# Substitutions in a nanobody against a Bacteroidota RNA methyltransferase

The target is an RNA methyltransferase from Bacteroidota.

Target sequence: MAYDHLLASRIGNLLTLKNVDFTEKDMMGGRIFQVDGKMLCGIHLDKRYGDHLLMARVGEVAYPQALAMDVCLPMDFTGRPMKGYVFVTPAGFVDDDSLGYWLDQCLVFNPLAKASKK

Starting nanobody, numbered sequentially along the chain: QVQLAETGGGLVQPGGARTLSCAASESISSIAIMGWYRQAPGKPRELVAEITSSGSTTYGDSLKGRFTISRDNAANTVNLQMNNLAPEDTALYYCNAETADDDDMYDYWGQGTQVTVSS

A model of the two together, with the target as the first chain:
């Protein structure tokens, strides 16, 4: 799959350090991380941006504030902006402290997320 | 909830051409990404081509120029045109659909269709 394996390892390592049980799979042109069977975050190689973006599920309450940050873009590769999701550009996860910040935002929302339709 | 059915596989001579089609049980205009993957015996599954709902395409590194993916909204299919086929293209070809709603992201796979290029 065409995604940054080092970034995927960084995410997995940080989640492990946070004592989070997660699963991963290749999806959406990258890699998706799930907690409790729900999307937490992911990596997307975005052709329009020209680099790997972090997909962060922050929820609708946090969404307007997150989207206003300079390092965030609308997550709209599906053809419409997905409310509650943002892309984070590489400047927003350059080190483990900044990547950890976004993982924490996603982990705060995750228990409130609706279960997957199946 | 999305069911995918591949057609168009079979035996083909080297240098030949073949079109694979993937029919979806839901409108392809509502499916974020559809694509084709392949798996040869003993090898990992690899991307062949994918196309977004907006029409943007991505191809596997070694397949550029010989394969073309397209959406046919009237037929509700995603098609893979394969040209100048070689024995190394022999594989089971899978259709994939990736969808999203406000709650989650989902992937769906077909059962696959075999393409065999005689050596």
């Amino acid at each position: 799959m065409a995604y940054d394996h080092l970034l995927a390892s960084r995410i997995g390592n940080l989640l492990t350090l946070k004592n989070v049980d997660f699963t991963e799979k290749d999806m959406m042109g990258g890699r998706i991380f799930q907690v409790d069977g729900k999307m937490l975050c992911g990596i997307h190689l975005d052709k329009r941006y020209g680099d790997h973006l972090l997909m962060a599920r922050v929820g609708e309450v946090a969404y307007p504030q997150a989207l206003a940050m300079d390092v965030c873009l609308p997550m709209d590769f599906t053809g419409r902006p997905m409310k509650g999701y943002v892309f984070v550009t590489p400047a927003g996860f350059v080190d483990d402290d900044s990547l950890g910040y976004w993982l924490d935002q996603c982990l705060v929302f995750n228990p409130l997320a609706k279960a997957s339709k199946k | 909830q999305v069911q995918l059915a591949e057609t168009g596989g079979g035996l083909v001579q080297p240098g030949g051409a073949r079109t694979l089609s993937c029919a979806a049980s839901e409108s392809i205009s509502s499916i974020a990404i559809m694509g084709w993957y392949r798996q040869a015996p003993g090898k990992p599954r690899e991307l062949v081509a994918e196309i977004t709902s907006s029409g943007s395409t991505t191809y596997g590194d070694s397949l550029k120029g010989r394969f073309t993916i397209s959406r046919d909204n009237a037929a509700n299919t995603v098609n893979l045109q394969m040209n100048n086929l070689a024995p190394e293209d022999t594989a089971l070809y899978y259709c994939n659909a990736e969808t999203a709603d406000d709650d989650d992201m989902y992937d769906y796979w077909g059962q696959g269709t075999q393409v065999t290029v005689s050596s």

Nothing here has been measured: every structure and every effect on binding is a computational prediction.

## CDR3 and CDR1

Computationally, the binder carrying Glu98→Asp + Asp103→Leu binds less well than the starting sequence. This first trial shortens one acidic CDR3 side chain and makes another hydrophobic. Neither design can be placed reliably on the target, so there are no contacts to explain the loss.

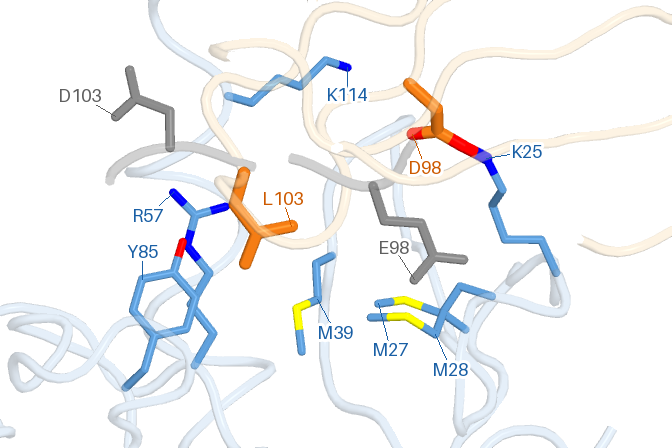
Binder substitutions Glu98→Asp + Asp103→Leu near target Met27, Met28, Arg57 and Tyr85, with old side chains gray, new ones orange and target residues blue. Dashes in these pictures mark polar contacts in a single prediction; a bond that most other predictions lack is treated as absent in the text.

Introduced into the binder, Asp101→Tyr leaves predicted affinity about the same. Trading this CDR3 charge for an aromatic ring still yields no dependable binding mode, and the starting design remains the parent sequence.

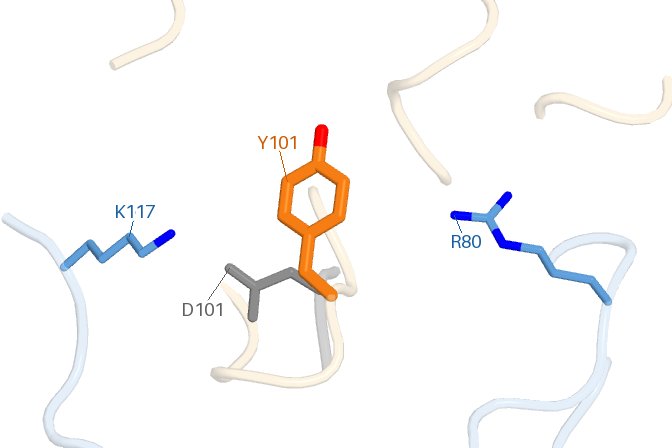
Binder Asp101→Tyr, shown with target Arg80 and Lys117.

In this binder, Ser30→Arg + Ile33→Tyr + Asp101→Tyr boosts predicted binding, and all three substitutions enter the parent sequence. A defined complex now appears, with Tyr33 of CDR1 lying against target Met28, Gly29 and Phe77, a nonpolar patch well suited to a broad ring. Binder Arg30 and Tyr101 make no persistent contact. That makes Tyr33 the plausible contributor, although the trial does not isolate it.

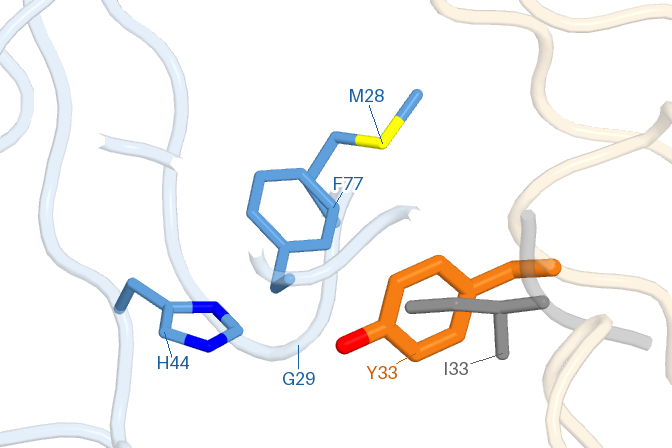
Binder Ile33→Tyr beside target Met28, Gly29, His44 and Phe77.

## Around target Met28 and Lys47

The binder carrying Ser56→Arg + Thr58→Ile + Met105→Val is computed to bind far less well than the parent sequence. Ser56 and Thr58 of CDR2 only graze target Lys47, whereas Met105 of CDR3 nestles among target Met28, Met39, Met82 and Tyr85. The variant has no reliable placement. A short, branched valine may fail to reach across that hydrophobic cluster, but the CDR2 changes could also contribute.

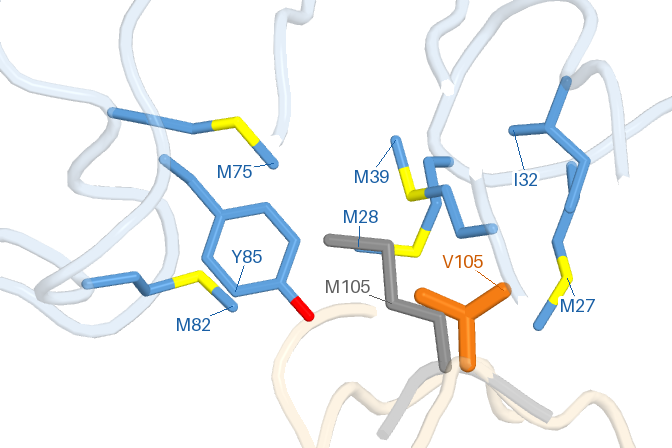
Binder Met105→Val amid target Met28, Met39, Met82 and Tyr85.

On its own, Glu98→Lys severely compromises predicted affinity. Binder Glu98 rests against target Met27 and Met28 and hydrogen-bonds to the Met28 backbone. Lysine reverses the charge and cannot accept a hydrogen bond, which may be why the complex is no longer well defined.

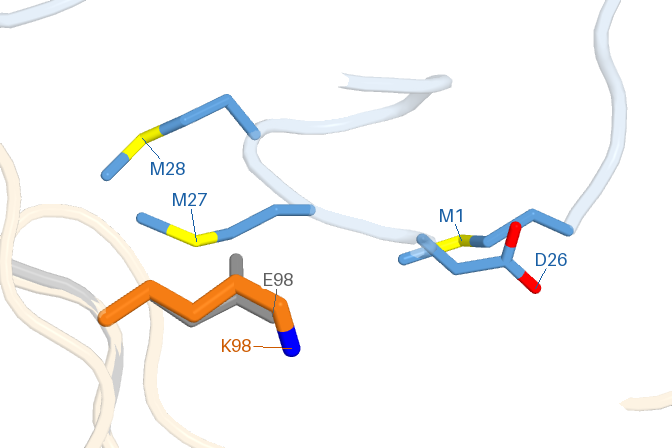
Binder Glu98→Lys, laid onto the earlier design's pose, with target Asp26, Met27 and Met28.

Tyr33→Trp + Ser56→Gly + Glu98→Gly reduces modelled binding and leaves the docking uncertain. Tryptophan brings a larger ring to the site facing target Met28, Gly29 and Phe77, while Gly98 removes the binder carboxylate that bonds to the target backbone. Either could be costly. Binder Ser56 has only a glancing contact with target Lys47 to lose, but the three effects cannot be separated.

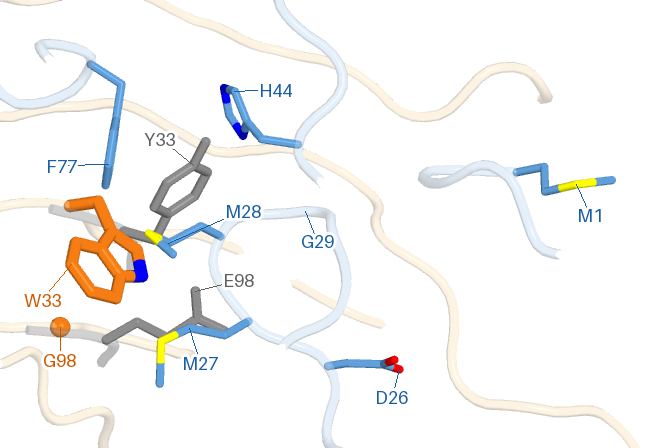
Binder Tyr33→Trp + Glu98→Gly near target Met27, Met28, Gly29 and Phe77.

Computationally, the binder carrying Ser56→Arg + Thr57→Ala + Asp107→Glu binds comparably to the parent sequence, which is retained. Like the aspartate before it, binder Glu107 forms a salt bridge with target Lys25 and leans on Met27. In CDR2, Arg56 approaches the like charge of target Arg48, and position 57 loses its backbone hydrogen bond to target Lys47. Since Arg56 is tolerated here, it looks a less likely cause of the earlier loss with Ile58 and Val105.

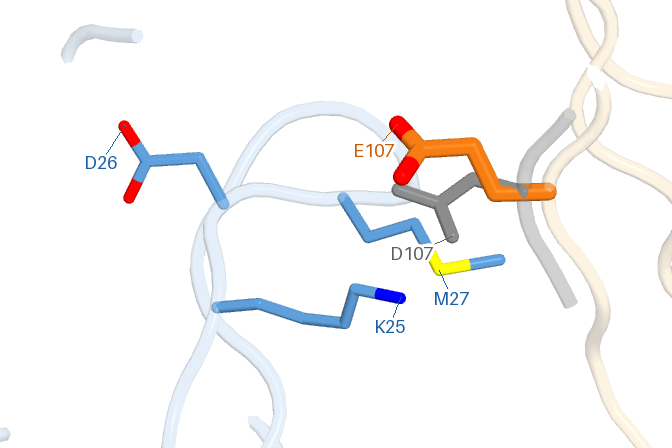
Binder Asp107→Glu beside target Lys25, Asp26 and Met27.

Introduced into CDR3, Ala100→Met gives a much lower predicted affinity. The alanine methyl sits against target Met28 and Met82, and with methionine the binder finds no settled position. The surroundings are hydrophobic, but there is probably too little room for a long side chain.

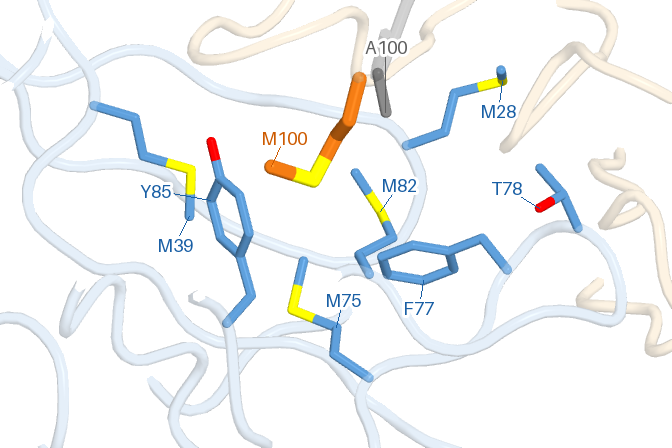
Binder Ala100→Met among target Met28, Phe77 and Met82.

In this binder, Tyr33→His sharply reduces predicted binding, and no clear binding mode survives. Histidine is smaller and more polar than tyrosine, so it presumably covers target Met28, Gly29 and Phe77 less well. Aromatic character alone does not seem sufficient.

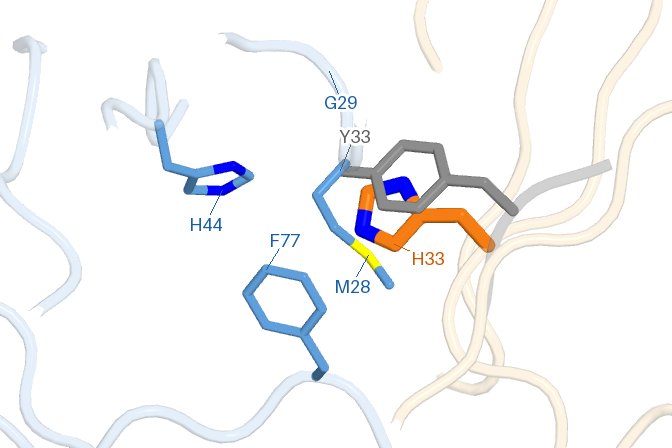
Binder Tyr33→His facing target Met28, Gly29, His44 and Phe77.

The binder carrying Glu98→Arg + Met105→Val compares very unfavorably with the parent sequence in predicted binding, and its placement is unresolved. It gives up both the carboxylate bonded to target Met28 and the long side chain reaching target Met39, Met82 and Tyr85. Given the Lys98 result, charge reversal could be enough, so valine's share remains unknown.

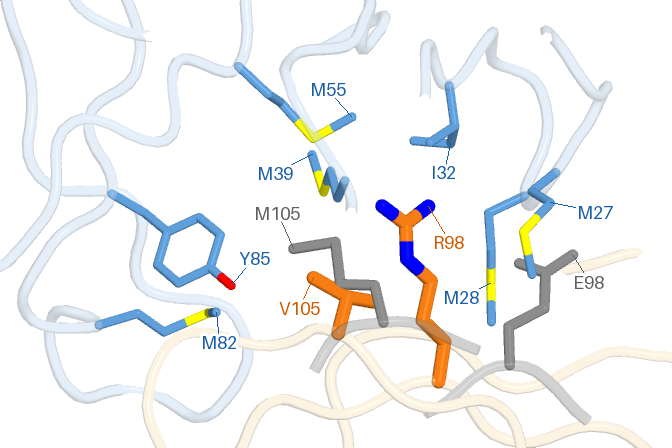
Binder Glu98→Arg + Met105→Val with target Met27, Met28, Met39 and Met82.

Introduced into CDR2, Ser56→Asp improves predicted affinity and joins the parent sequence. Both serine and aspartate merely brush target Lys47, so direct contacts do not explain the gain. A negative charge near target Lys47 and Arg48 may help through longer-range attraction, though the earlier tolerance of Arg56 alongside other substitutions suggests that this is no strict requirement.

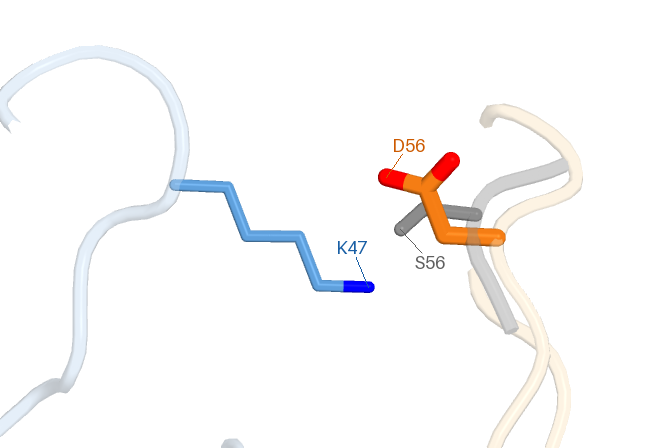
Binder Ser56→Asp next to target Lys47.

## The face toward target Phe77, Met82 and Tyr85

Ala32→Gly + Tyr101→Phe greatly weakens computed binding, leaving no trustworthy docking. In the parent sequence, Ala32 touches target Met28, and Tyr101 now skims target Met82 and Tyr85. Glycine removes a methyl contact and may loosen CDR1, while phenylalanine removes a hydroxyl. Either small deletion could be responsible.

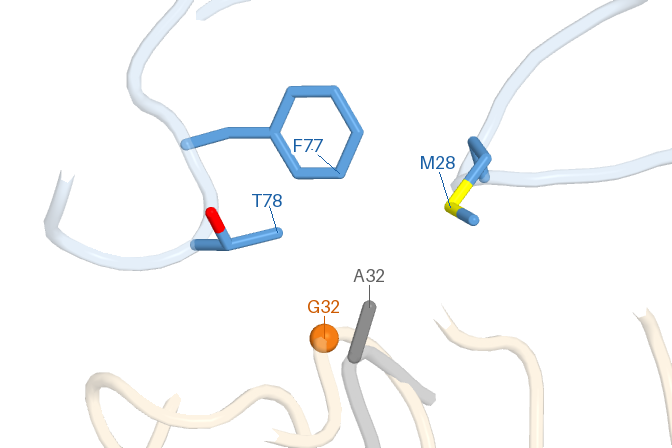
Binder Ala32→Gly near target Met28, Phe77 and Thr78.

Computationally, the binder carrying Asp104→Gly + Met105→Leu binds better and becomes the parent sequence. Binder Met105 contacts target Met28, Met39 and Tyr85 at this stage; leucine keeps the first two and exchanges Tyr85 for Met27, Met75 and Met82. Binder Gly104 only skirts target Met82 and Tyr85, giving up aspartate's salt bridge to target Arg57 and hydrogen bond to the Met39 backbone.

The rest of the interface shifts too. Binder Ala32 gains contact with target Phe77, binder Ser53 bonds to that residue's backbone, and binder Asp56 settles against target Lys47. Meanwhile binder Ala100 leaves target Met28, and binder Asp103 loses a backbone hydrogen bond to target Arg57. Better hydrophobic fit, perhaps allowed by a flexible glycine, seems to outweigh the lost polar contacts, but neither substitution is tested alone.

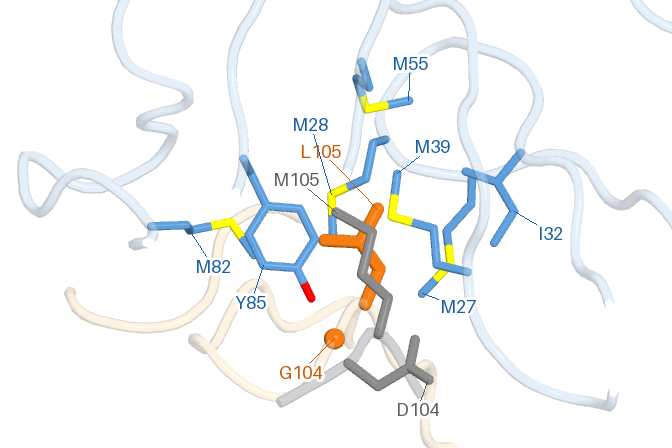
Binder Asp104→Gly + Met105→Leu amid target Met27, Met28, Met39, Met82 and Tyr85.

Introduced into this new background, Asp102→Ser strongly compromises predicted affinity. The aspartate hydrogen-bonds to the backbone of target Lys83, whereas serine makes only marginal contact with Lys83 and Tyr85. Binder Ala32 also loses target Met28, and binder Ser53 its bond to target Phe77, although binder Tyr106 picks up target Lys117. The carboxylate may help hold the whole interface in register.

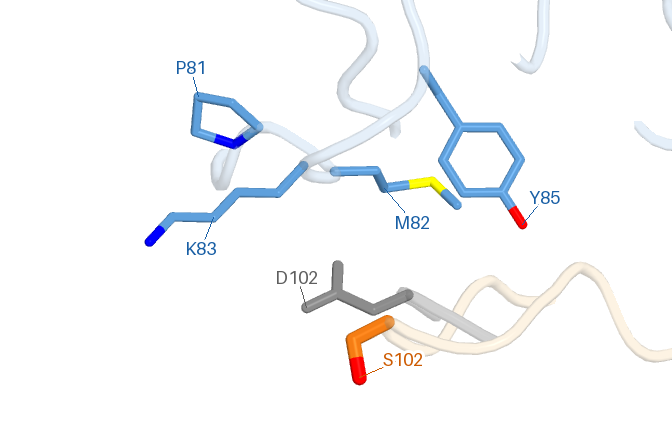
Binder Asp102→Ser beside target Pro81, Met82, Lys83 and Tyr85.

In this binder, Tyr33→Phe + Ala100→Lys greatly reduces predicted binding. Without its hydroxyl, the ring stays on target Met28 and Gly29 but trades His44 for Phe77. Lysine keeps alanine's contact with target Met82 and loses Phe77. Binder Ala32 and Glu98 no longer nestle against target Met28, and binder Leu105 swaps target Met27 for Tyr85. New backbone hydrogen bonds from binder Asp103 to target Arg57 and Tyr85 evidently do not compensate. Crowding at position 100 would fit the earlier methionine result, but the missing hydroxyl may matter too.

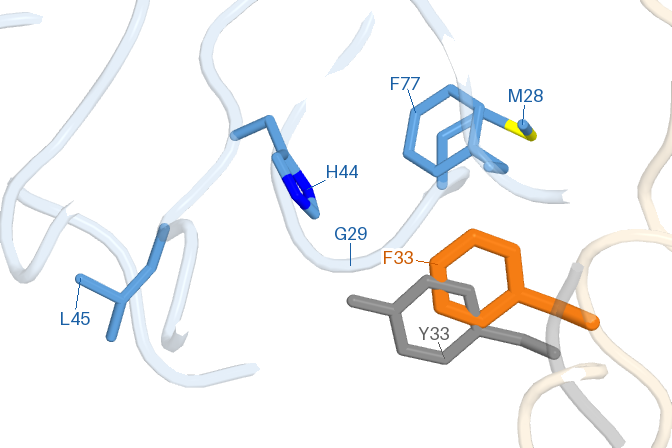
Binder Tyr33→Phe with target Met28, Gly29, His44 and Phe77.

## The CDR2 edge

The binder carrying Asp56→His is predicted to bind less well than the parent sequence. Histidine still lies against target Lys47, but binder Thr57 and Thr58 lose their hydrogen bonds to that lysine, and binder Ser53 its bond to target Phe77. Binder Tyr106 gains contacts with target Lys117 and Lys118. The negative charge probably helps keep CDR2 seated.

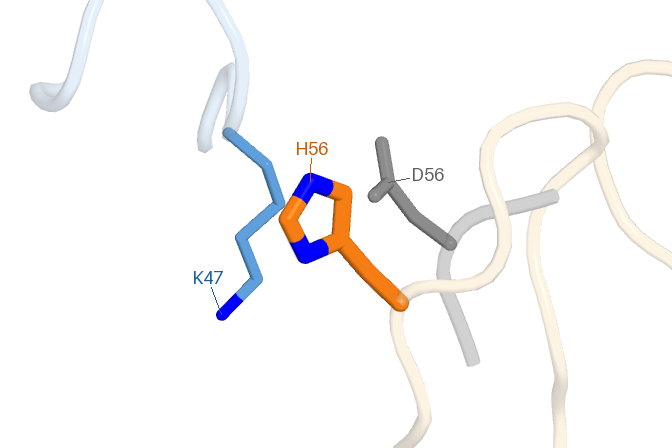
Binder Asp56→His next to target Lys47.

## The whole interface

The best design carries Ser30→Arg + Ile33→Tyr + Ser56→Asp + Asp101→Tyr + Asp104→Gly + Met105→Leu. It has a confidently modelled interface and is predicted to bind far better than the start.

Final sequence: QVQLAETGGGLVQPGGARTLSCAASESISRIAYMGWYRQAPGKPRELVAEITSSGDTTYGDSLKGRFTISRDNAANTVNLQMNNLAPEDTALYYCNAETAYDDGLYDYWGQGTQVTVSS

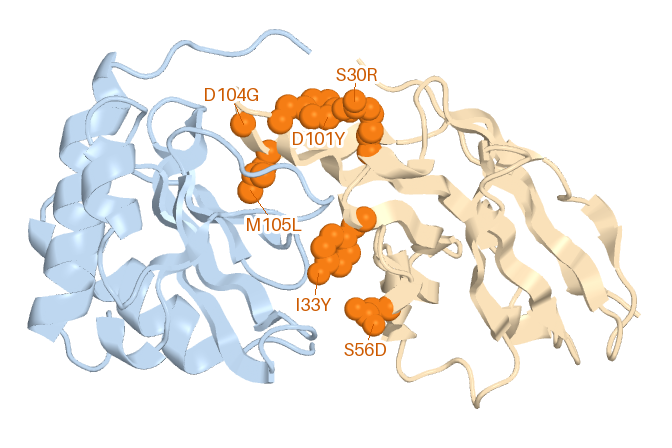
The final complex, with the target pale blue, the binder pale orange and side chains that differ from the start as orange spheres.

The predictions favor a binder that covers the methionine-rich surface around target Met28 with closely fitted side chains: tyrosine at 33, small alanines at 32 and 100, and leucine at 105 paired with glycine at 104. They also favor binder Glu98 and Asp102 as hydrogen-bond partners for the target backbone, aspartate at 56 beside target Lys47, and apparently either acid at 107 opposite target Lys25.

Single substitutions argue against lysine at 98, methionine at 100, serine at 102 and histidine at 33 or 56. Glycine at 32, valine at 105 and the other replacements at 33, 98 and 100 are suspect too, though they fare poorly only in combinations that leave their own roles uncertain.